The target was the small ribosomal subunit protein bS6 from an unclassified Candidatus Pelagibacter. The site lay across its β-strands and neighbouring loops, and the binder was a nanobody.

Target sequence: MKLYEHTIITKPNLTKSQLEEVHNSLKSLIEKNSGKIIKIEEWGMLNFSQPIKKTKKGFYSHLKIECPGENILELEKNESINSSILRFLTVKVKKHDLESNYFTLKNPQEGLTNKTKDNETK

Starting nanobody: QVQLQESGGGLVQAGGSLRLSCAASGSTTSGFIVGWYRQAPGKQRELVAVILGSNPRYADSVKGRFTISRDNAKNTVYLQMDSLRPEDTAVYYCNAYDPLYTGERYWGQGTQVTVSS

Predicted complex (target, then binder):
């Protein structure tokens, strides 16, 4: 078991369902042979400093992984033929950086304000 | 291979402003994620602001008061800190991360910001 940090960029025009399918496929490859995803950081839609394949933006996802090295080989092979993926990088690390939390875009569950408003009038 | 040097810290009165600089040497950081973190005494280090390309993000505690920017020609990232509060007192660290080509992470040694009431 080794530790990896994996960054992927997907096409900007994927639907939520299509993006989820990509991520689920990658999760399945990572979780073979007792592999596991320690943390997922969704960095979101970001503009590139330089175009990638004539595209100016894409969805960044960053994964912190514990798995055998052969899982990474299969993962990258799958990614290299996936037309939804613009770029990927895997780095082997000695320990995960759980403190940086780059571009943590989750603010989402602010919640129930609209439902509270609906209850207010009477 | 990349070395980061922070500057611009110091002592300032509440309501004042400071501009921190993170100058990189060794290689361009134009495609890197560059972030400012801070650590107050007795607290965990926290992300304050981050930029990738021209895409900034901010912690809620500083949004509207702090502005991160990048000058690729000077290989430098700035943190403009306005309307400073005593709670902003901390050591501020610059971090650079190359997510696409090397996966390397770099830290500066930090610069002290002290905001007096």
């Amino acid at each position: 078991m080794k530790l990896y940090e994996h960054t992927i960029i997907t096409k900007p025009n994927l639907t939520k369902s299509q993006l989820e399918e990509v991520h689920n496929s990658l999760k399945s490859l990572i979780e073979k042979n007792s592999g596991k995803i320690i943390k997922i950081e969704e960095w979101g839609m970001l503009n590139f400093s330089q175009p990638i394949k004539k595209t100016k933006k894409g969805f960044y996802s960053h994964l912190k992984i514990e798995c055998p090295g052969e899982n990474i080989l299969e993962l990258e092979k799958n990614e290299s033929i996936n037309s939804s993926i613009l770029r990927f990088l895997t780095v082997k690390v000695k320990k995960h950086d759980l403190e940086s939390n780059y571009f943590t875009l989750k603010n989402p569950q602010e919640g129930l304000t609209n439902k509270t408003k609906d209850n207010e009038t009477k | 291979q990349v070395q980061l040097q922070e500057s611009g810290g110091g002592l300032v009165q509440a309501g004042g402003s400071l501009r921190l600089s993170c100058a990189a040497s060794g290689s361009t950081t134009s495609g890197f994620i560059v972030g400012w973190y801070r650590q107050a005494p007795g607290k965990q280090r926290e992300l304050v602001a981050v930029i990738l390309g021209s895409n900034p993000r901010y912690a809620d505690s500083v949004k509207g008061r702090f502005t991160i920017s990048r000058d690729n020609a000077k290989n430098t990232v700035y943190l403009q800190m306005d309307s400073l509060r005593p709670e902003d007192t901390a050591v501020y660290y610059c971090n650079a991360y190359d997510p696409l080509y090397t996966g390397e992470r770099y830290w500066g040694q930090g610069t002290q910001v002290t905001v007096s009431s």

Residues are numbered sequentially along each chain, not by an antibody scheme. The target's strands presented aromatic and aliphatic side chains, including W43, L46, Y60, L89 and V91, alongside polar E5, N47 and R87. One loop contributed F48 and S49, and another Y102, F103 and L105. At the start, the binder's I33 in CDR1 and Y97 in CDR3 both lay against target W43 and Y102, CDR2 met L46, N47 and F103, and CDR3 also reached R87.

All structures were modelled and all binding effects predicted by evaluating those models, with nothing measured. Each round applied swaps to the best design so far, called the reference.

## Round 1: I51, R57 and T102

I51→L and R57→Y in CDR2, with T102→I in CDR3, ranked far lower than the starting design. R57 had rested against target L105, T102 had grazed target L89 and V91, and I51 had no steady partner. The variant could not be placed reliably, so there were no new contacts to show which swap did the damage.

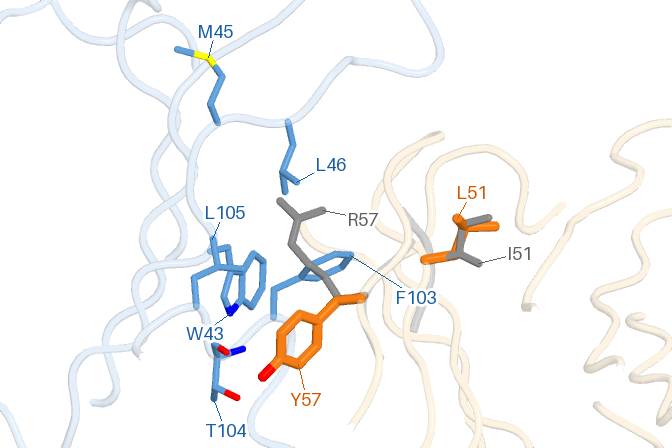
R57→Y and I51→L are overlaid on the reference pose near target W43, F103 and L105, with old side chains gray, new ones orange and target residues blue. These views use one predicted model apiece and draw its polar contacts as dashes; the discussion ignores those that don't recur across predictions.

## Round 2: G53

G53→F in CDR2 was predicted to improve binding. The glycine had made no lasting contact, whereas the phenyl ring lay against target L46 and Y60, probably covering exposed hydrophobic surface. Elsewhere, the backbone of binder S30 gained a hydrogen bond to target S49, and binder R57 bonded to the backbone of target W43. Binder I33 and Y97 lost their packing with target F103 and H62, respectively. This design became the reference.

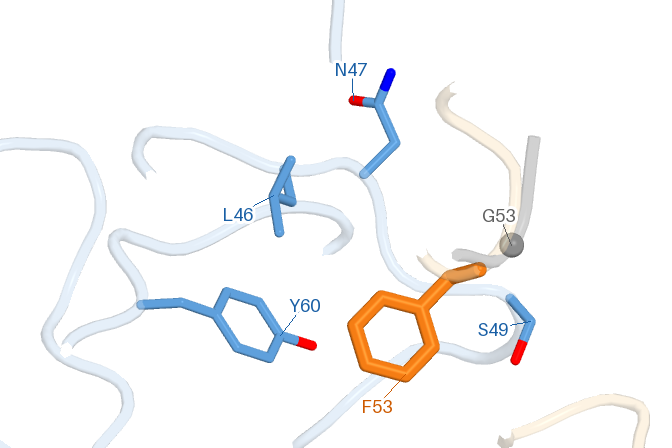
G53→F is shown in the new pose with target L46, N47, S49 and Y60.

## Round 3: R57 and L100

Predicted affinity decreased sharply with R57→W in CDR2 and L100→T in CDR3. Besides bonding to the backbone of target W43, R57 had run along target L105, K106 and N107, while L100 had only light contacts. No dependable pose emerged. A rigid indole may have been unable to reproduce arginine's reach and bonding, though that swap was not tested alone.

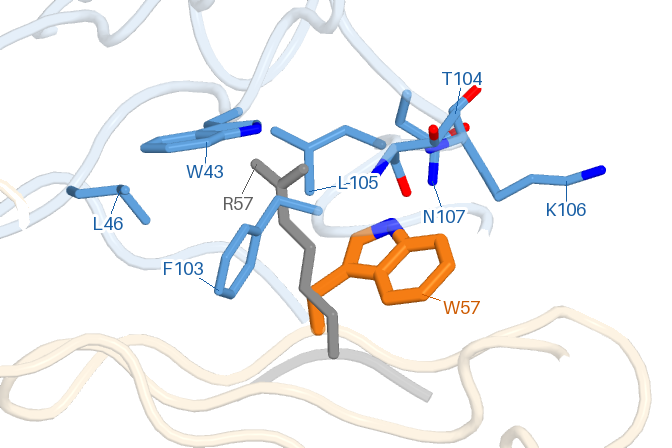
R57→W is shown near target W43, L105, K106 and N107.

## Round 4: P56 and Y101

P56→R in CDR2 and Y101→N in CDR3 brought a predicted gain. Position 56 gave up its contact with target P108, and the new asparagine hydrogen-bonded to target R87, against which the tyrosine had packed. The binder shifted, moving its I33 and L47 off target Y102 and onto F103, and its framework Y37 bonded to the backbone of the target's own N101. Either the new bonding or the reseating could have accounted for the gain. Both swaps were carried forward.

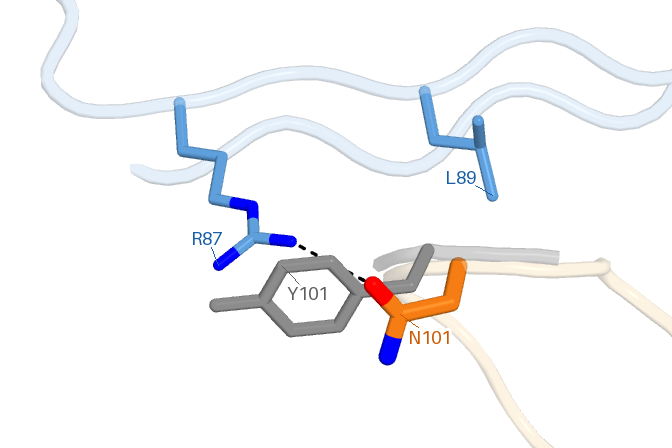
Y101→N is shown beside target R87 and L89.

## Round 5: I33, L52 and T102

Combining I33→P in CDR1, L52→F in CDR2 and T102→S in CDR3 greatly reduced predicted binding. I33 had sat against target W43 and F103, and L52 against target Y60 and F103, with T102 contributing little. Proline could have distorted the backbone and phenylalanine could have crowded this aromatic patch, but the variant's placement was too uncertain to tell.

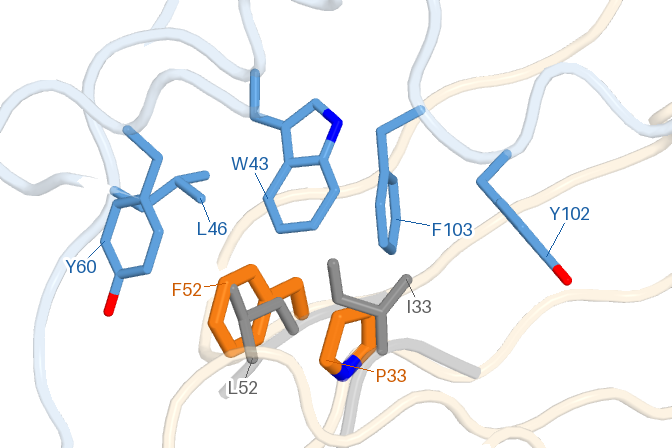
L52→F and I33→P are shown among target W43, Y60 and F103.

## Round 6: G31, L100 and N101

A large predicted loss followed G31→D in CDR1 with L100→W and N101→Y in CDR3. Position 31 engaged nothing in either form. L100 had contacted target I9 and R87, whereas tryptophan lay against T7, Y60 and L89, and the restored tyrosine only skimmed target R87 and V91. As the pose shifted, binder Y37 and R57 lost their hydrogen bonds to the target backbone. The bulkier CDR3 may have found room at the expense of those bonds.

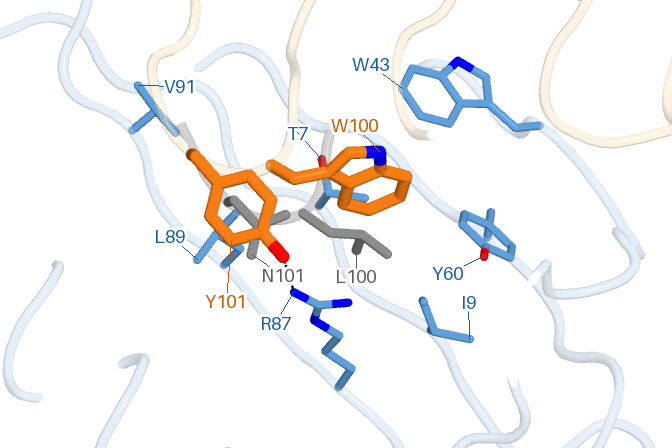
L100→W and N101→Y are shown with target T7, Y60, R87, L89 and V91.

## Round 7: S54 and Y58

The CDR2 pair S54→N and Y58→S ranked far below the reference. Locally little changed: asparagine brushed target N47, and serine lost the tyrosine's faint contact with target L105. The binder moved, however, bringing its L52 and F53 onto target L46 while losing the Y37 hydrogen bond and the packing of its L47 against target F103. These peripheral positions may have helped set how CDR2 sat.

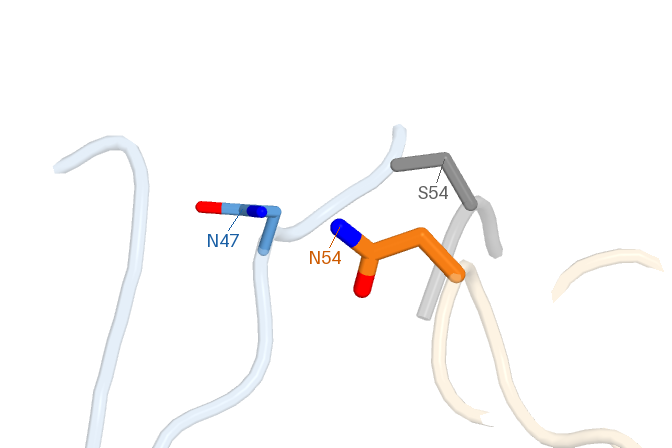
S54→N is shown next to target N47.

## Round 8: L100, T102 and R105

Within CDR3, L100→W, T102→F and R105→M were predicted to impair binding severely. R105 had formed a salt bridge with target D97 and leaned on target Y102, and L100 had met target I9 and R87. Methionine removed the charge while the aromatic rings added considerable bulk. Either change could have mattered, but no trustworthy complex was obtained.

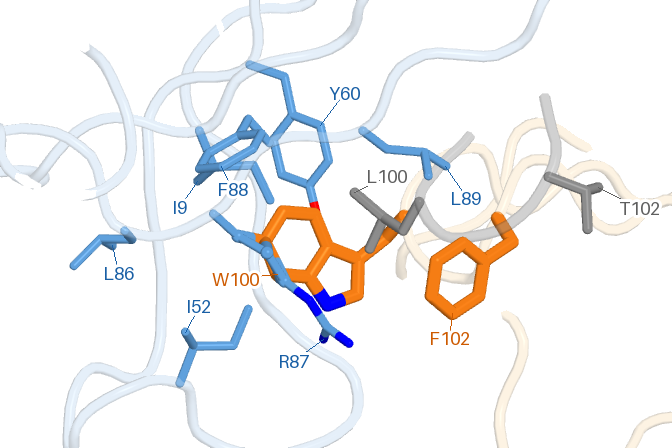
L100→W and T102→F are shown near target I9, Y60, R87 and L89.

## Round 9: T29, G31 and Y97

Predicted affinity increased greatly with T29→I and G31→N in CDR1 and Y97→G in CDR3. I29 had no steady contact, and N31 only grazed target S49. The glycine gave up the tyrosine's packing against target W43, H62 and Y102, but the rest of CDR3 engaged the strands: L100 gained target L89, N101 met target V91, and T102 hydrogen-bonded to target E5. Binder R105 lost its salt bridge, and binder Y37 its packing against target S100.

Removing the ring may have given CDR3 the space and flexibility to settle, since T102 now lay against target H62 and Y102. A contribution from the CDR1 swaps could not be excluded, and all three entered the reference.

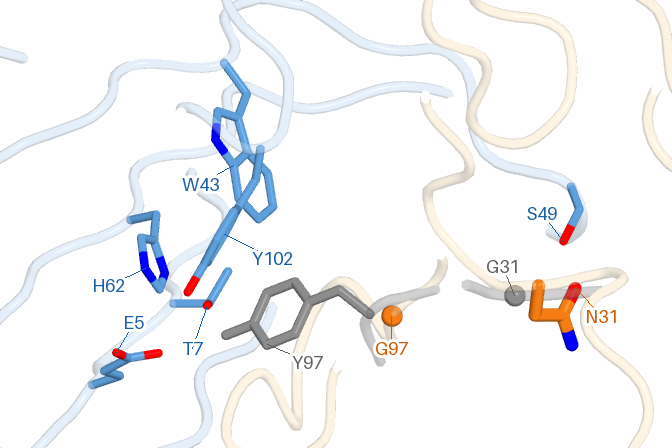
Y97→G and G31→N are shown with target E5, W43, S49, H62 and Y102.

## Round 10: N55

On its own, N55→R in CDR2 produced a large predicted loss. The asparagine had fitted against target L46 and N47 and hydrogen-bonded to the N47 backbone. The variant had no reliable pose, but arginine was probably too long for such a close polar fit.

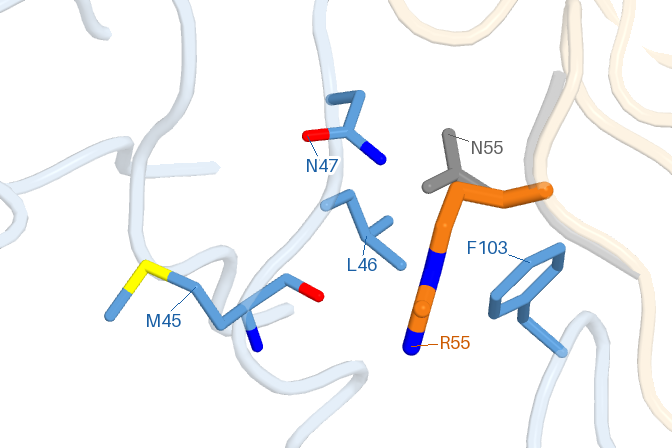
N55→R is overlaid on the reference pose near target M45, L46 and N47.

## Round 11: N31

N31→Y in CDR1 ranked much lower. The light contact with target S49 disappeared and the tyrosine found no steady partner, while binder N101 gained packing against target L89. These small changes did not explain so large a drop.

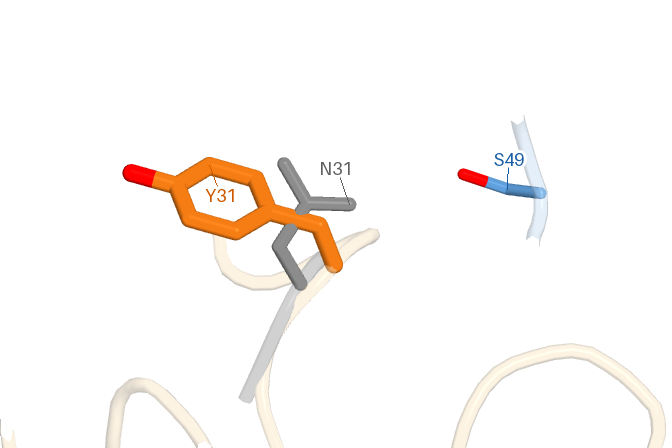
N31→Y is shown with target S49.

## Round 12: I51

Predicted binding was strongly reduced by I51→R in CDR2. Both side chains made only glancing contact with target F103, so the interface offered no explanation. This position usually points into a nanobody's core, where a charge could have unsettled the support for CDR2.

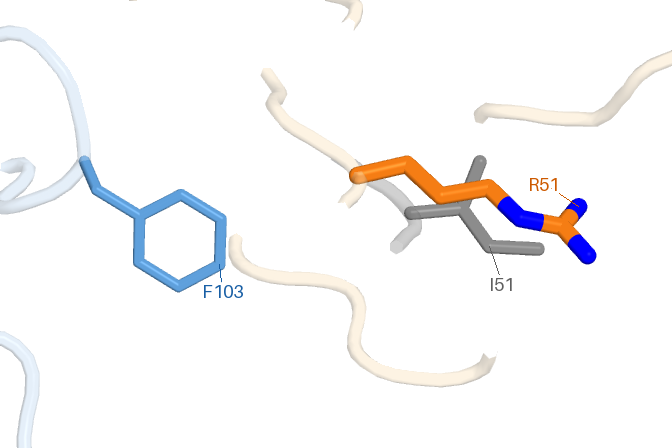
I51→R is shown near target F103.

## Round 13: F53

F53→N in CDR2 was predicted to impair binding heavily. The ring had by now settled against target F48 and S49. Asparagine kept the S49 contact and bonded to the backbone of target N47, but lost F48. Binder N31 and S54 also gained hydrogen bonds, and the R105 salt bridge returned. The added polar contacts apparently could not replace the ring's burial, perhaps because they merely exchanged bonds to water for bonds to protein.

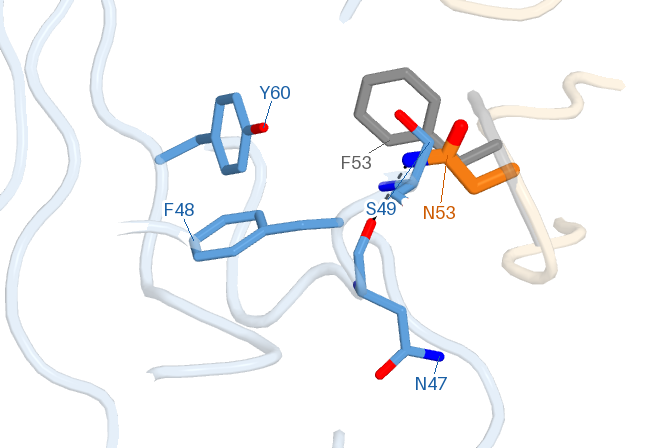
F53→N is shown with target N47, F48, S49 and Y60.

## Round 14: L52, R57 and N101

With L52→I and R57→K in CDR2 and N101→F in CDR3, predicted affinity decreased steeply. L52 and R57 had both contacted target F103, and N101 had rested on target V91. The CDR2 swaps looked conservative, but isoleucine branches nearer the backbone and lysine lacks arginine's flat hydrogen-bonding group. Without a credible pose, their effects could not be separated from that of the phenylalanine.

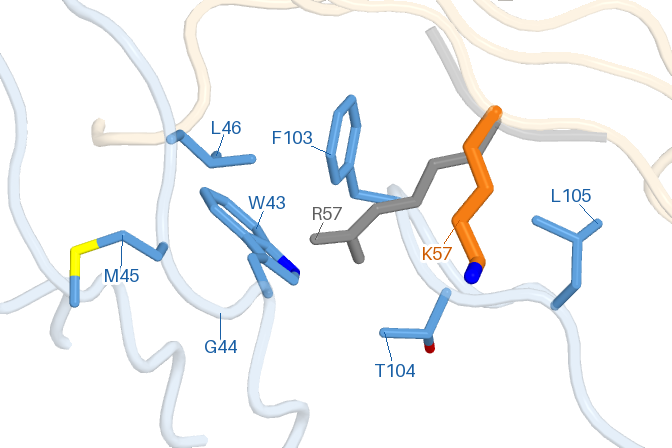
R57→K is overlaid on the reference pose near target W43, F103 and L105.

## Round 15: L52

The single CDR2 swap L52→D ranked far lower. Leucine had lain against target F103, and the variant could not be positioned with confidence. A short, charged side chain was probably costly to bury beside that ring.

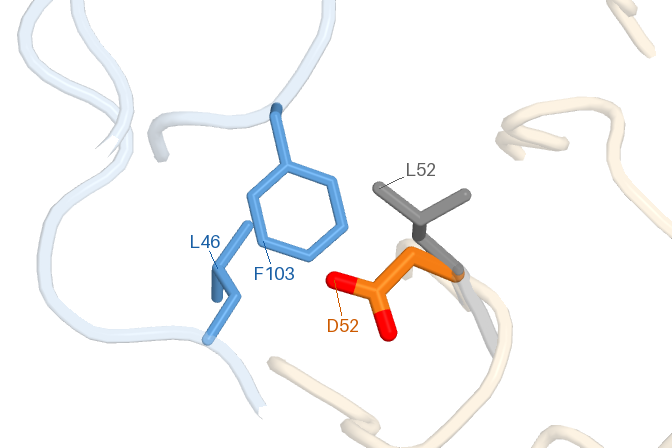
L52→D is overlaid on the reference pose beside target L46 and F103.

## Round 16: S54, R57 and T102

S54→Q and R57→Y in CDR2, together with T102→S in CDR3, gave a large predicted loss. Glutamine reached target S49. Tyrosine kept target L105 and added L46 and K106, but lost F103 and the bond to the W43 backbone. Serine still bonded to target E5, but traded H62 and Y102 for D97. In the shifted pose, binder I33 left target W43, binder V50 left target F103, and the Y37 hydrogen bond broke. The new contacts seemed a poor exchange, although no single swap could be blamed.

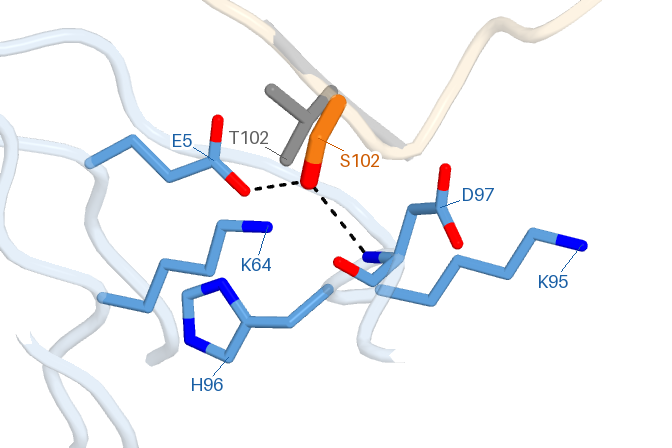
T102→S is shown in the new pose with target E5, K64 and D97.

## The final design and its interface

The best design came from round 9 and ranked far higher than the start, with a confidently predicted interface. It carried T29→I, G31→N, G53→F, P56→R, Y97→G and Y101→N.

Final nanobody: QVQLQESGGGLVQAGGSLRLSCAASGSTISNFIVGWYRQAPGKQRELVAVILFSNRRYADSVKGRFTISRDNAKNTVYLQMDSLRPEDTAVYYCNAGDPLNTGERYWGQGTQVTVSS

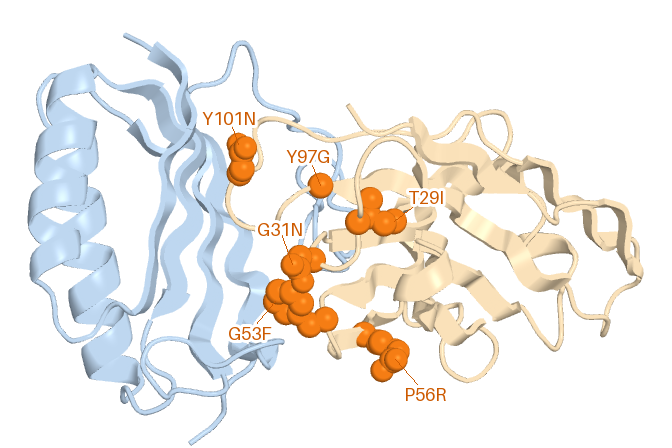
The final complex is shown with the target pale blue, the binder pale orange and the side chains that differ from the start as orange spheres.

The predictions favored aliphatic side chains around target F103, supplied by binder I33, L47, V50 and L52, and an aromatic ring at binder 53 against target F48 and S49. Around these, binder Y37, N55 and R57 hydrogen-bonded to the target backbone. Single swaps supported keeping L52, F53 and N55, as well as N31 and I51 despite their slight contacts. Every replacement of R57 ranked far lower, though always in company with other swaps.

In CDR3, the favored combination was glycine at 97, leucine at 100 against target T7, R87 and L89, asparagine at 101 against target V91, and threonine at 102 bonding to target E5. That evidence came entirely from combined swaps. The predictions argued against aspartate at binder 52, arginine at 51 or 55, tyrosine at 31 and added aromatic bulk at 100 to 102, and against trading the ring at 53 for extra hydrogen bonds.